# A helical minibinder against a bacterial acetyltransferase

The target is a bacterial acetyltransferase, or possibly one domain of it. The site is a helix and its flanking loops, with a proline-rich stretch at one end, exposed leucines and glycines in the middle, and charged residues at the other end.

Target sequence: MGPGAIVTVMKLVGTRPIHTDRLVLRRWSVDDAQQMYDNLASDTEATRFVTWPPHPNVDATRLLLTGWVRGYDDPATFNWAVWLDEVIIGQIAVVDVDTRVNLAELGYCLGKRWWNHGYATETVKAVMSYLLDTAQVNKVEARHDPANIASGRVMENAGMVIEGLRRACVMDSCGPRDSQYHGLLRSEWRGQQADD

Starting binder sequence: KKLTPEKIRRKAKNGKGIIEAYKELKKEFQEEFERIDEEYDRRLKEAREEGKSPEEIRRIIREYQKAIKTLVNRFVLLTRLTRELIAEVLSK

Predicted structure:
Amino acid sequence: MGPGAIVTVMKLVGTRPIHTDRLVLRRWSVDDAQQMYDNLASDTEATRFVTWPPHPNVDATRLLLTGWVRGYDDPATFNWAVWLDEVIIGQIAVVDVDTRVNLAELGYCLGKRWWNHGYATETVKAVMSYLLDTAQVNKVEARHDPANIASGRVMENAGMVIEGLRRACVMDSCGPRDSQYHGLLRSEWRGQQADD
Amino acid sequence: KKLTPEKIRRKAKNGKGIIEAYKELKKEFQEEFERIDEEYDRRLKEAREEGKSPEEIRRIIREYQKAIKTLVNRFVLLTRLTRELIAEVLSK
Repeated sequence: MGPGAIVTVMKLVGTRPIHTDRLVLRRWSVDDAQQMYDNLASDTEATRFVTWPPHPNVDATRLLLTGWVRGYDDPATFNWAVWLDEVIIGQIAVVDVDTRVNLAELGYCLGKRWWNHGYATETVKAVMSYLLDTAQVNKVEARHDPANIASGRVMENAGMVIEGLRRACVMDSCGPRDSQYHGLLRSEWRGQQADD
Repeated sequence: KKLTPEKIRRKAKNGKGIIEAYKELKKEFQEEFERIDEEYDRRLKEAREEGKSPEEIRRIIREYQKAIKTLVNRFVLLTRLTRELIAEVLSK
């Protein structure tokens, strides 16, 4: 085993509440269906660059939330509703984990009404800190459509490092699409905290 | 008897048929959701009573999550298609 080949195990801490300066990140509830539908899942602009279509009615959203709520019995589930006061403004979750290298991939989405207020950066920073510190993952990554410049800036402002463009690596309704990757190692994140 | 995009498009040629297809769609997905939910309730209850490992229980939960995601994706697709076809009929 070579230098630096330390096998770390992600701690199965699950989706715990996270408080930031302005936001509360907490578990979804089936009762959240109407707000999630109104503010996020029906928003064609908020879903423009994600790989799933907007929901056509609240019934679709309620079905999805019912499944997500059962998922919390699995302590490897990381899936938060993003609250600004009493309003659900978005979602952030771990969408994939590679346990061989202890790598977690983030996905997030905010409703358009809450763009350009720093909420996305605040959300991503908080969840990265939780994953890197509390859950002790080795690396966090995120990806976006290259045309989604705003998402790239959120990732950079959250402290992620650009890693590269992967061609034809995700599928959507129009065929394979490119994806721009960013990532942050736990050692890099600790270095960023020491400088701050 | 399950609705498909092809069946929905055929019903669009008959405007009354497309409205009925929308009602059938909602009923079909509610019934399928109930079957999935009842099956996983049973599987989880049995696994816990039998003292199955945490890994086995997590596997059952992940299988449920996948089944629900698949159901939701199909429901979204067919609901969107049906609403677009109804809107075309009403805009004539």

The binder lays its third helix along this site, supported by its second. All structures and changes in binding described here are computed predictions, not measurements. Each design makes substitutions in the reference, meaning the best binder so far.

## Along the target helix and the proline-rich loop

Lys7Glu/Phe75Tyr leaves predicted binding essentially unchanged. Binder position 7, in the first helix, makes no lasting contact with either charge. In the third helix, Phe75 rests against target Asp59, Ala60 and Leu63, and tyrosine keeps all but the Leu63 contact. Either ring seems acceptable, and the starting binder remains the reference.

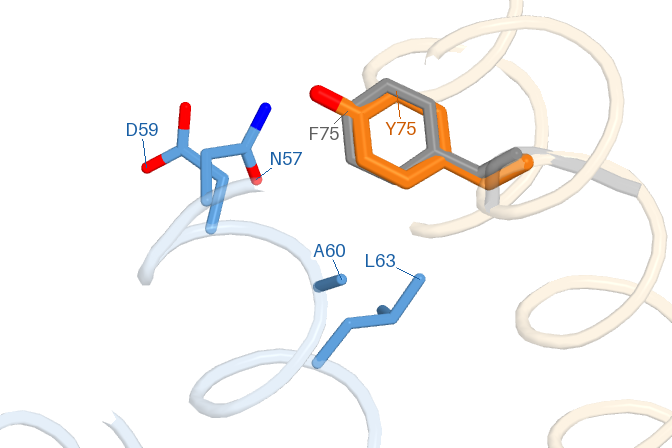
Phe75Tyr beside target Asn57, Asp59, Ala60 and Leu63, with the old side chain gray, the new one orange and target residues blue. These views use one predicted model apiece and draw its polar contacts as dashes; only those that persist from model to model count as bonds in the text.

Asp41Glu/Gln65Asp brings a large predicted loss and is discarded. In the reference, binder Asp41 forms a salt bridge with target Arg70, while binder Gln65 touches target Gly71 and hydrogen-bonds to the backbone of target Gly67. The new design cannot be placed reliably, so its contacts are unknown. Aspartate is shorter than glutamine and lacks its hydrogen-bond donor, which may matter, but either substitution could be responsible.

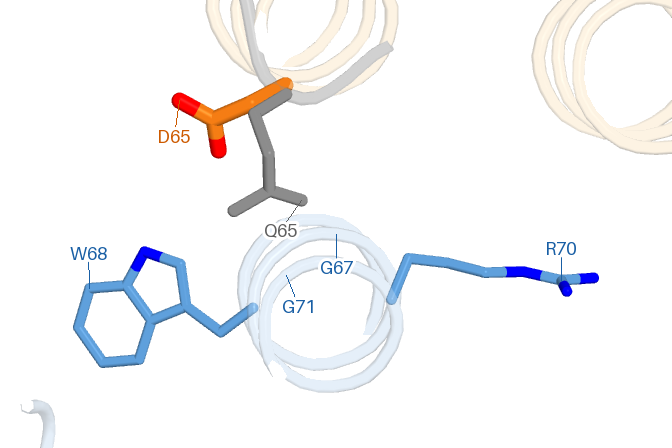
Gln65Asp with target Gly67, Trp68, Arg70 and Gly71.

Phe75Tyr/Arg80Thr is predicted to improve binding. This time the binder's Tyr75 hydrogen-bonds to target Asn57. Binder Arg80 had lain against target Pro54 and bonded to its backbone, whereas threonine only grazes target Pro56. Binder Tyr64 also loses touch with target Gly67. Since the tyrosine brought no gain earlier, the benefit probably comes from Thr80 or from the combination. Both are carried forward.

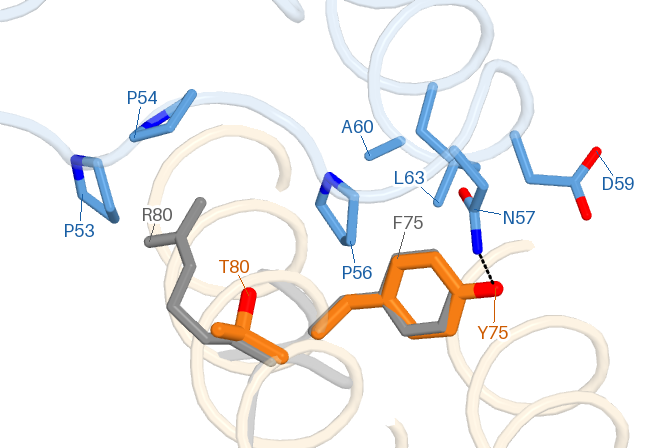
Phe75Tyr/Arg80Thr with target Pro54, Pro56, Asn57 and their neighbors.

With Val76Ile/Thr79Val, predicted binding is unchanged, and so is the reference. Isoleucine keeps the binder's contacts with target Pro53 and Pro56 and adds target His55, while valine sits on that same Pro56 as threonine did. Extra hydrophobic surface against this loop appears to offer little.

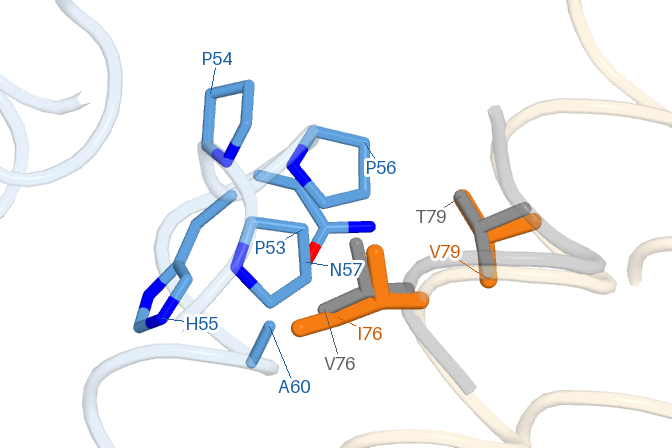
Val76Ile/Thr79Val with target residues Pro53 through Asn57 and Ala60.

Glu24Arg/Thr79Val is about level with the reference by the score and is not kept. Binder position 24, in the second helix, has no stable target partner before or after. Binder Val79 again covers target Pro56, suggesting that the threonine hydroxyl is dispensable. A distant contact between binder Arg58 and target Pro75 disappears without evident cost.

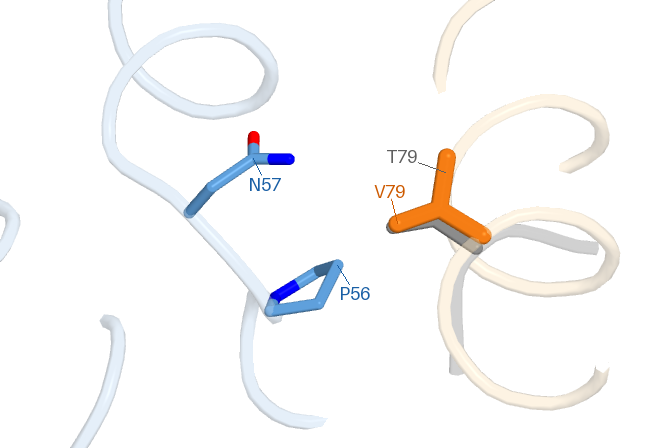
Thr79Val beside target Pro56 and Asn57.

## The glycine patch and the binder's periphery

Asp37Gln/Ile68Met gives a predicted gain and becomes the reference. Binder Asp37 had a salt bridge with target Arg70, which glutamine merely brushes, and the bridge from binder Lys26 to target Asp59 also goes. Meanwhile, binder Met68 covers target Thr66 as well as the Gly67 that isoleucine touched, and binder Tyr64 returns to that glycine. Glycine leaves a shallow hollow on a helix, which a long, flexible methionine may fill well, although the two substitutions cannot be credited separately.

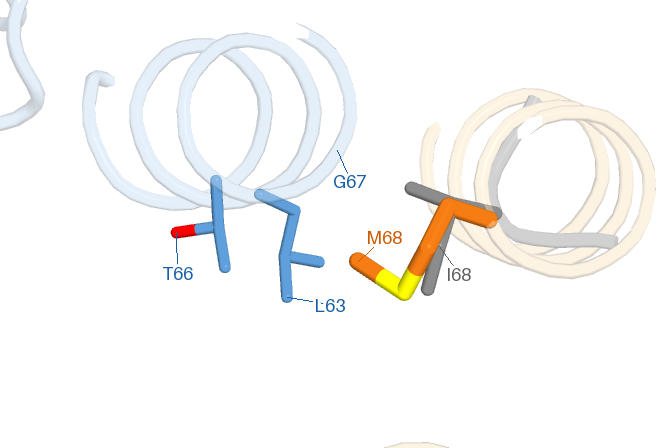
Ile68Met with target Leu63, Thr66 and Gly67.

Gln65Thr/Arg83Ile produces no clear predicted change, so the reference stands. Binder Gln65 rested on target Gly71; threonine hardly reaches it, but binder Ile61 now does. Binder Arg83 gives up its packing and backbone hydrogen bond at target Pro56, leaving isoleucine in faint contact with the loop. Neither original side chain seems essential.

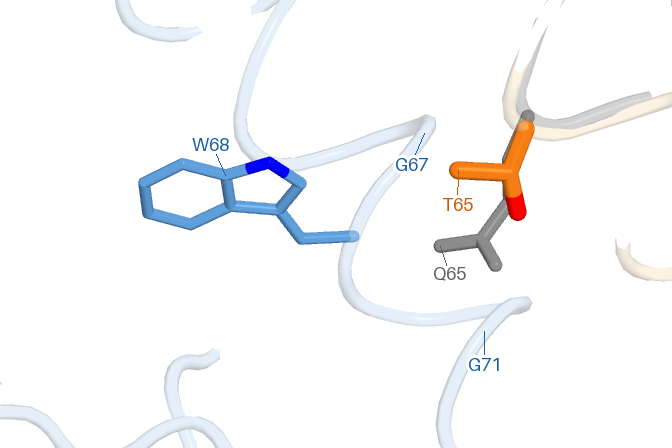
Gln65Thr with target Gly67, Trp68 and Gly71.

After Lys7Glu/Ile18Val, predicted binding is about the same, and neither substitution is retained. These binder positions, in the first and second helices, make no persistent contact with the target in either form, which probably explains the indifference.

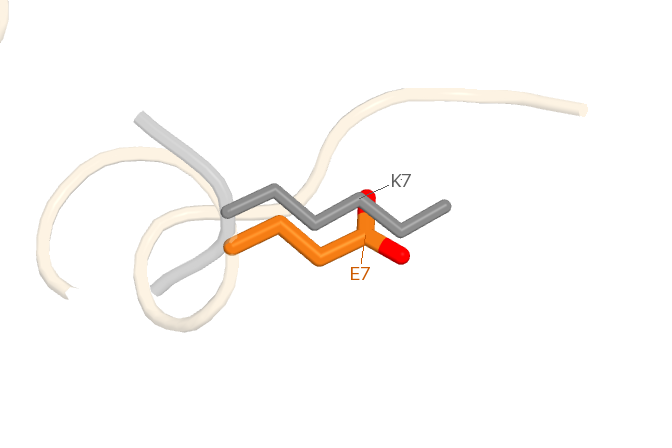
Lys7Glu, with no target residue near enough to be drawn.

## The central helix and its charged end

Predicted binding is much weaker with Tyr64Phe/Met68Val, which is set aside. Binder Tyr64 spanned target Gly67 and Arg70, but phenylalanine, lacking the hydroxyl, touches only the arginine. The short valine keeps target Gly67 but loses methionine's reach to target Thr66. Farther away, binder Tyr75 and Arg83 stop packing against target Leu63 and Pro56, respectively. Trimming the center may alter how the whole helix sits.

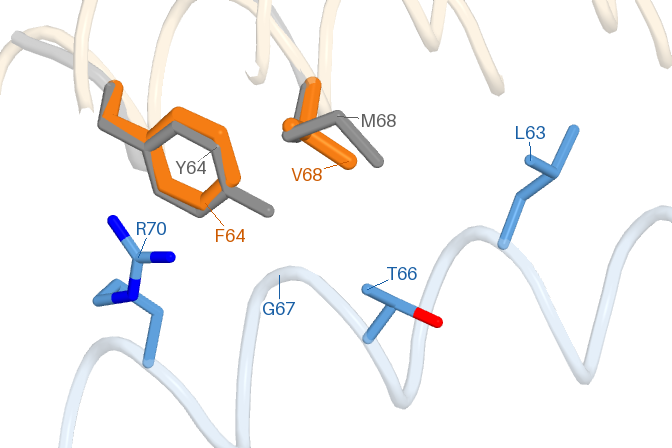
Tyr64Phe/Met68Val with target Leu63, Thr66, Gly67 and Arg70.

Arg48His/Tyr75Glu is predicted to impair binding and is dropped. Histidine loses the salt bridge from binder Arg48 to target Asp73, and binder Arg62 parts from target Asp74. In the reference, binder Tyr75 bonds to target Asn57 and lies over target Asp59, Ala60 and Leu63. Glutamate keeps only the alanine and brings a negative charge near the aspartate. Either substitution could plausibly outweigh a new contact between binder Tyr40 and target Arg70.

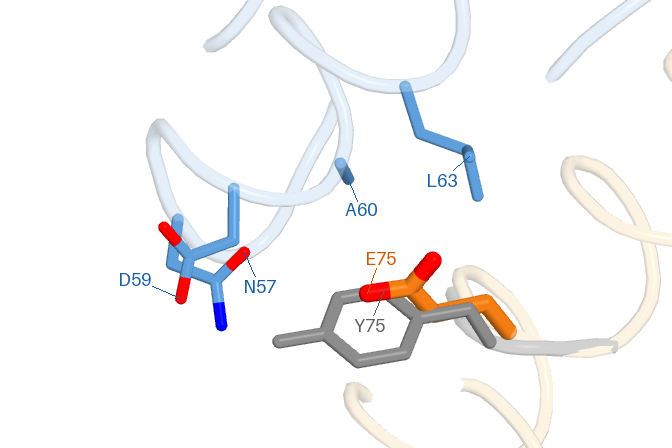
Tyr75Glu with target Asn57, Asp59, Ala60 and Leu63.

With Leu71Phe/Arg83Gln, predicted binding is stronger, and the design becomes the reference. Binder Leu71 scarcely reached target Leu63, whereas the larger phenylalanine packs against it. Binder Gln83 forfeits arginine's hydrogen bond to the backbone of target Pro56 and only skims the loop. Isoleucine made a similar retreat without a gain, so better burial of the target leucine is the likelier explanation, though Phe71 is not tested alone.

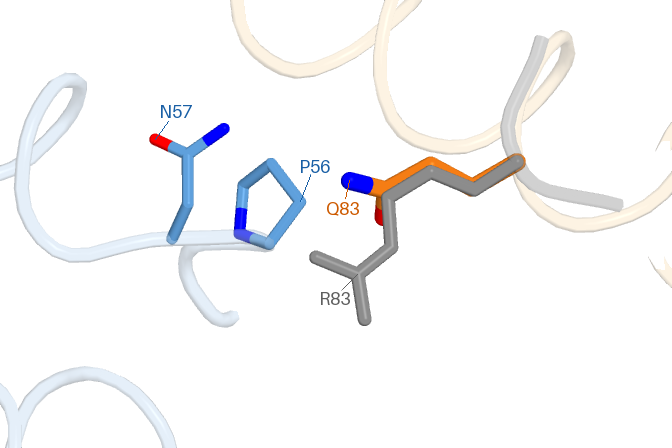
Arg83Gln beside target Pro56 and Asn57.

## Around target Gly67, Arg70 and Asp73

Ile61His/Tyr64Arg is far inferior by the score and is not adopted. Binder His61 keeps isoleucine's contact with target Asp73 and adds target Asp74. Binder Arg64 hydrogen-bonds to the backbone of target Arg70 but leaves target Gly67 and puts two positive charges together. Some contacts form elsewhere, while binder Leu44, Arg58 and Gln65 lose target Arg70, Pro75 and Gly71, respectively. New polar contacts apparently do not make up for the lost packing.

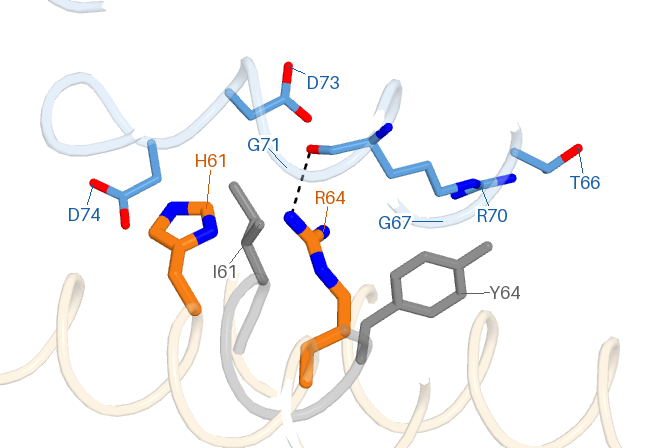
Ile61His/Tyr64Arg with target Gly67, Arg70, Asp73, Asp74 and their neighbors.

Gln37Asp/Met68Ile, which restores two starting residues, causes a large predicted loss, and the reference is kept. Binder Asp37 regains its salt bridge with target Arg70, while binder Leu44 loses contact with that arginine. Isoleucine and methionine both touch target Gly67, so the contacts do not readily explain the size of the loss. The result supports the binder's Gln37 and Met68 as a pair.

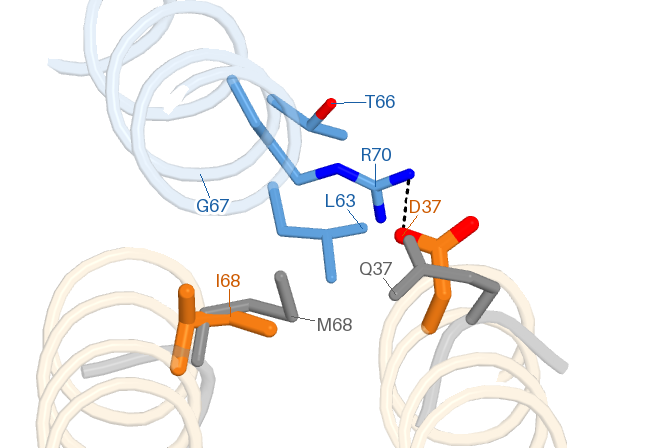
Gln37Asp/Met68Ile with target Leu63, Thr66, Gly67 and Arg70.

For Tyr64His/Thr80Ile, predicted binding is reduced, and neither is carried forward. Binder His64 holds target Arg70 but not target Gly67, while binder Ile80 meets target Pro56 more fully than threonine did. Binder Tyr40 replaces Leu44 against the arginine, and binder Gln65 gains a backbone hydrogen bond to the glycine, but binder Tyr75 loses its bond to target Asn57. The smaller ring may cover the helix less well, though Ile80 could also contribute.

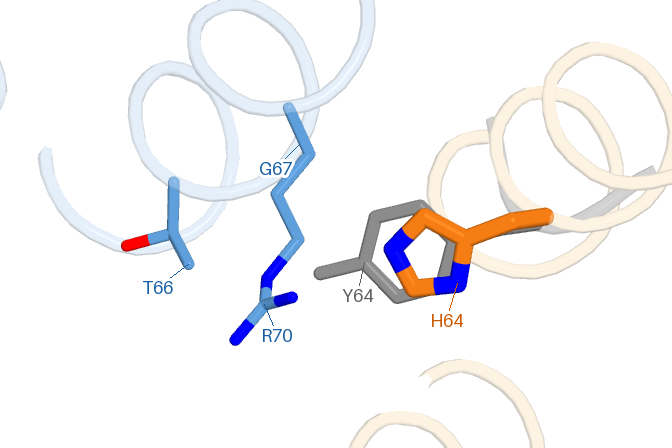
Tyr64His with target Thr66, Gly67 and Arg70.

Ile61Lys/Met68Leu is predicted to impair binding severely, leaving the reference in place. Binder Lys61 turns isoleucine's packing against target Asp73 into a salt bridge, and leucine still touches target Gly67. Binder Gln37 and Gln65 even gain hydrogen bonds. However, binder Leu44 loses target Arg70, and binder Arg58 loses target Asp74 and Pro75. Exposed polar pairs must compete with water, so they may be poor compensation for close packing.

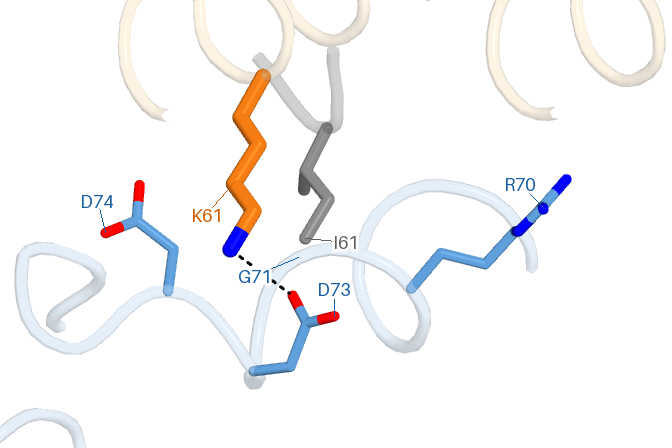
Ile61Lys with target Arg70, Gly71, Asp73 and Asp74.

## The whole interface

The best design is the one produced by Leu71Phe/Arg83Gln. It carries Asp37Gln/Ile68Met/Leu71Phe/Phe75Tyr/Arg80Thr/Arg83Gln, its interface is modelled with confidence, and its predicted binding is far stronger than the starting binder's.

Final binder sequence: KKLTPEKIRRKAKNGKGIIEAYKELKKEFQEEFERIQEEYDRRLKEAREEGKSPEEIRRIIREYQKAMKTFVNRYVLLTTLTQELIAEVLSK

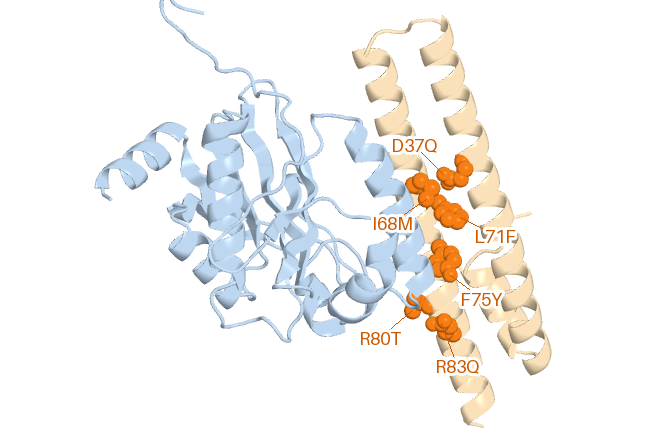
The final complex, with the target pale blue, the binder pale orange and side chains that differ from the start as orange spheres.

The predictions favor a binder that covers the target helix with large, mostly nonpolar side chains. Over target Gly67, they favor binder Tyr64 and Met68, the latter paired with Gln37. Every design that replaces the tyrosine or methionine shows a predicted loss, although always alongside another substitution. Around target Leu63, they favor a hydrophobic cluster of binder Phe33, Phe71, Val72 and Tyr75, whose hydroxyl can also reach target Asn57.

At the charged end, the favored arrangement keeps salt bridges from binder Asp41 to target Arg70 and from binder Arg62 to target Asp74, with nonpolar binder Leu44 and Ile61 packed nearby. The proline-rich loop appears more tolerant: binder Val76 and Thr79 suffice, and binder positions 80 and 83 need no arginine.

On the evidence of paired substitutions, the predictions argue against branched side chains at binder position 68, acids at 65 or 75, and histidine or positively charged residues at 61 or 64. Above all, they disfavor giving up close packing to obtain another salt bridge or hydrogen bond.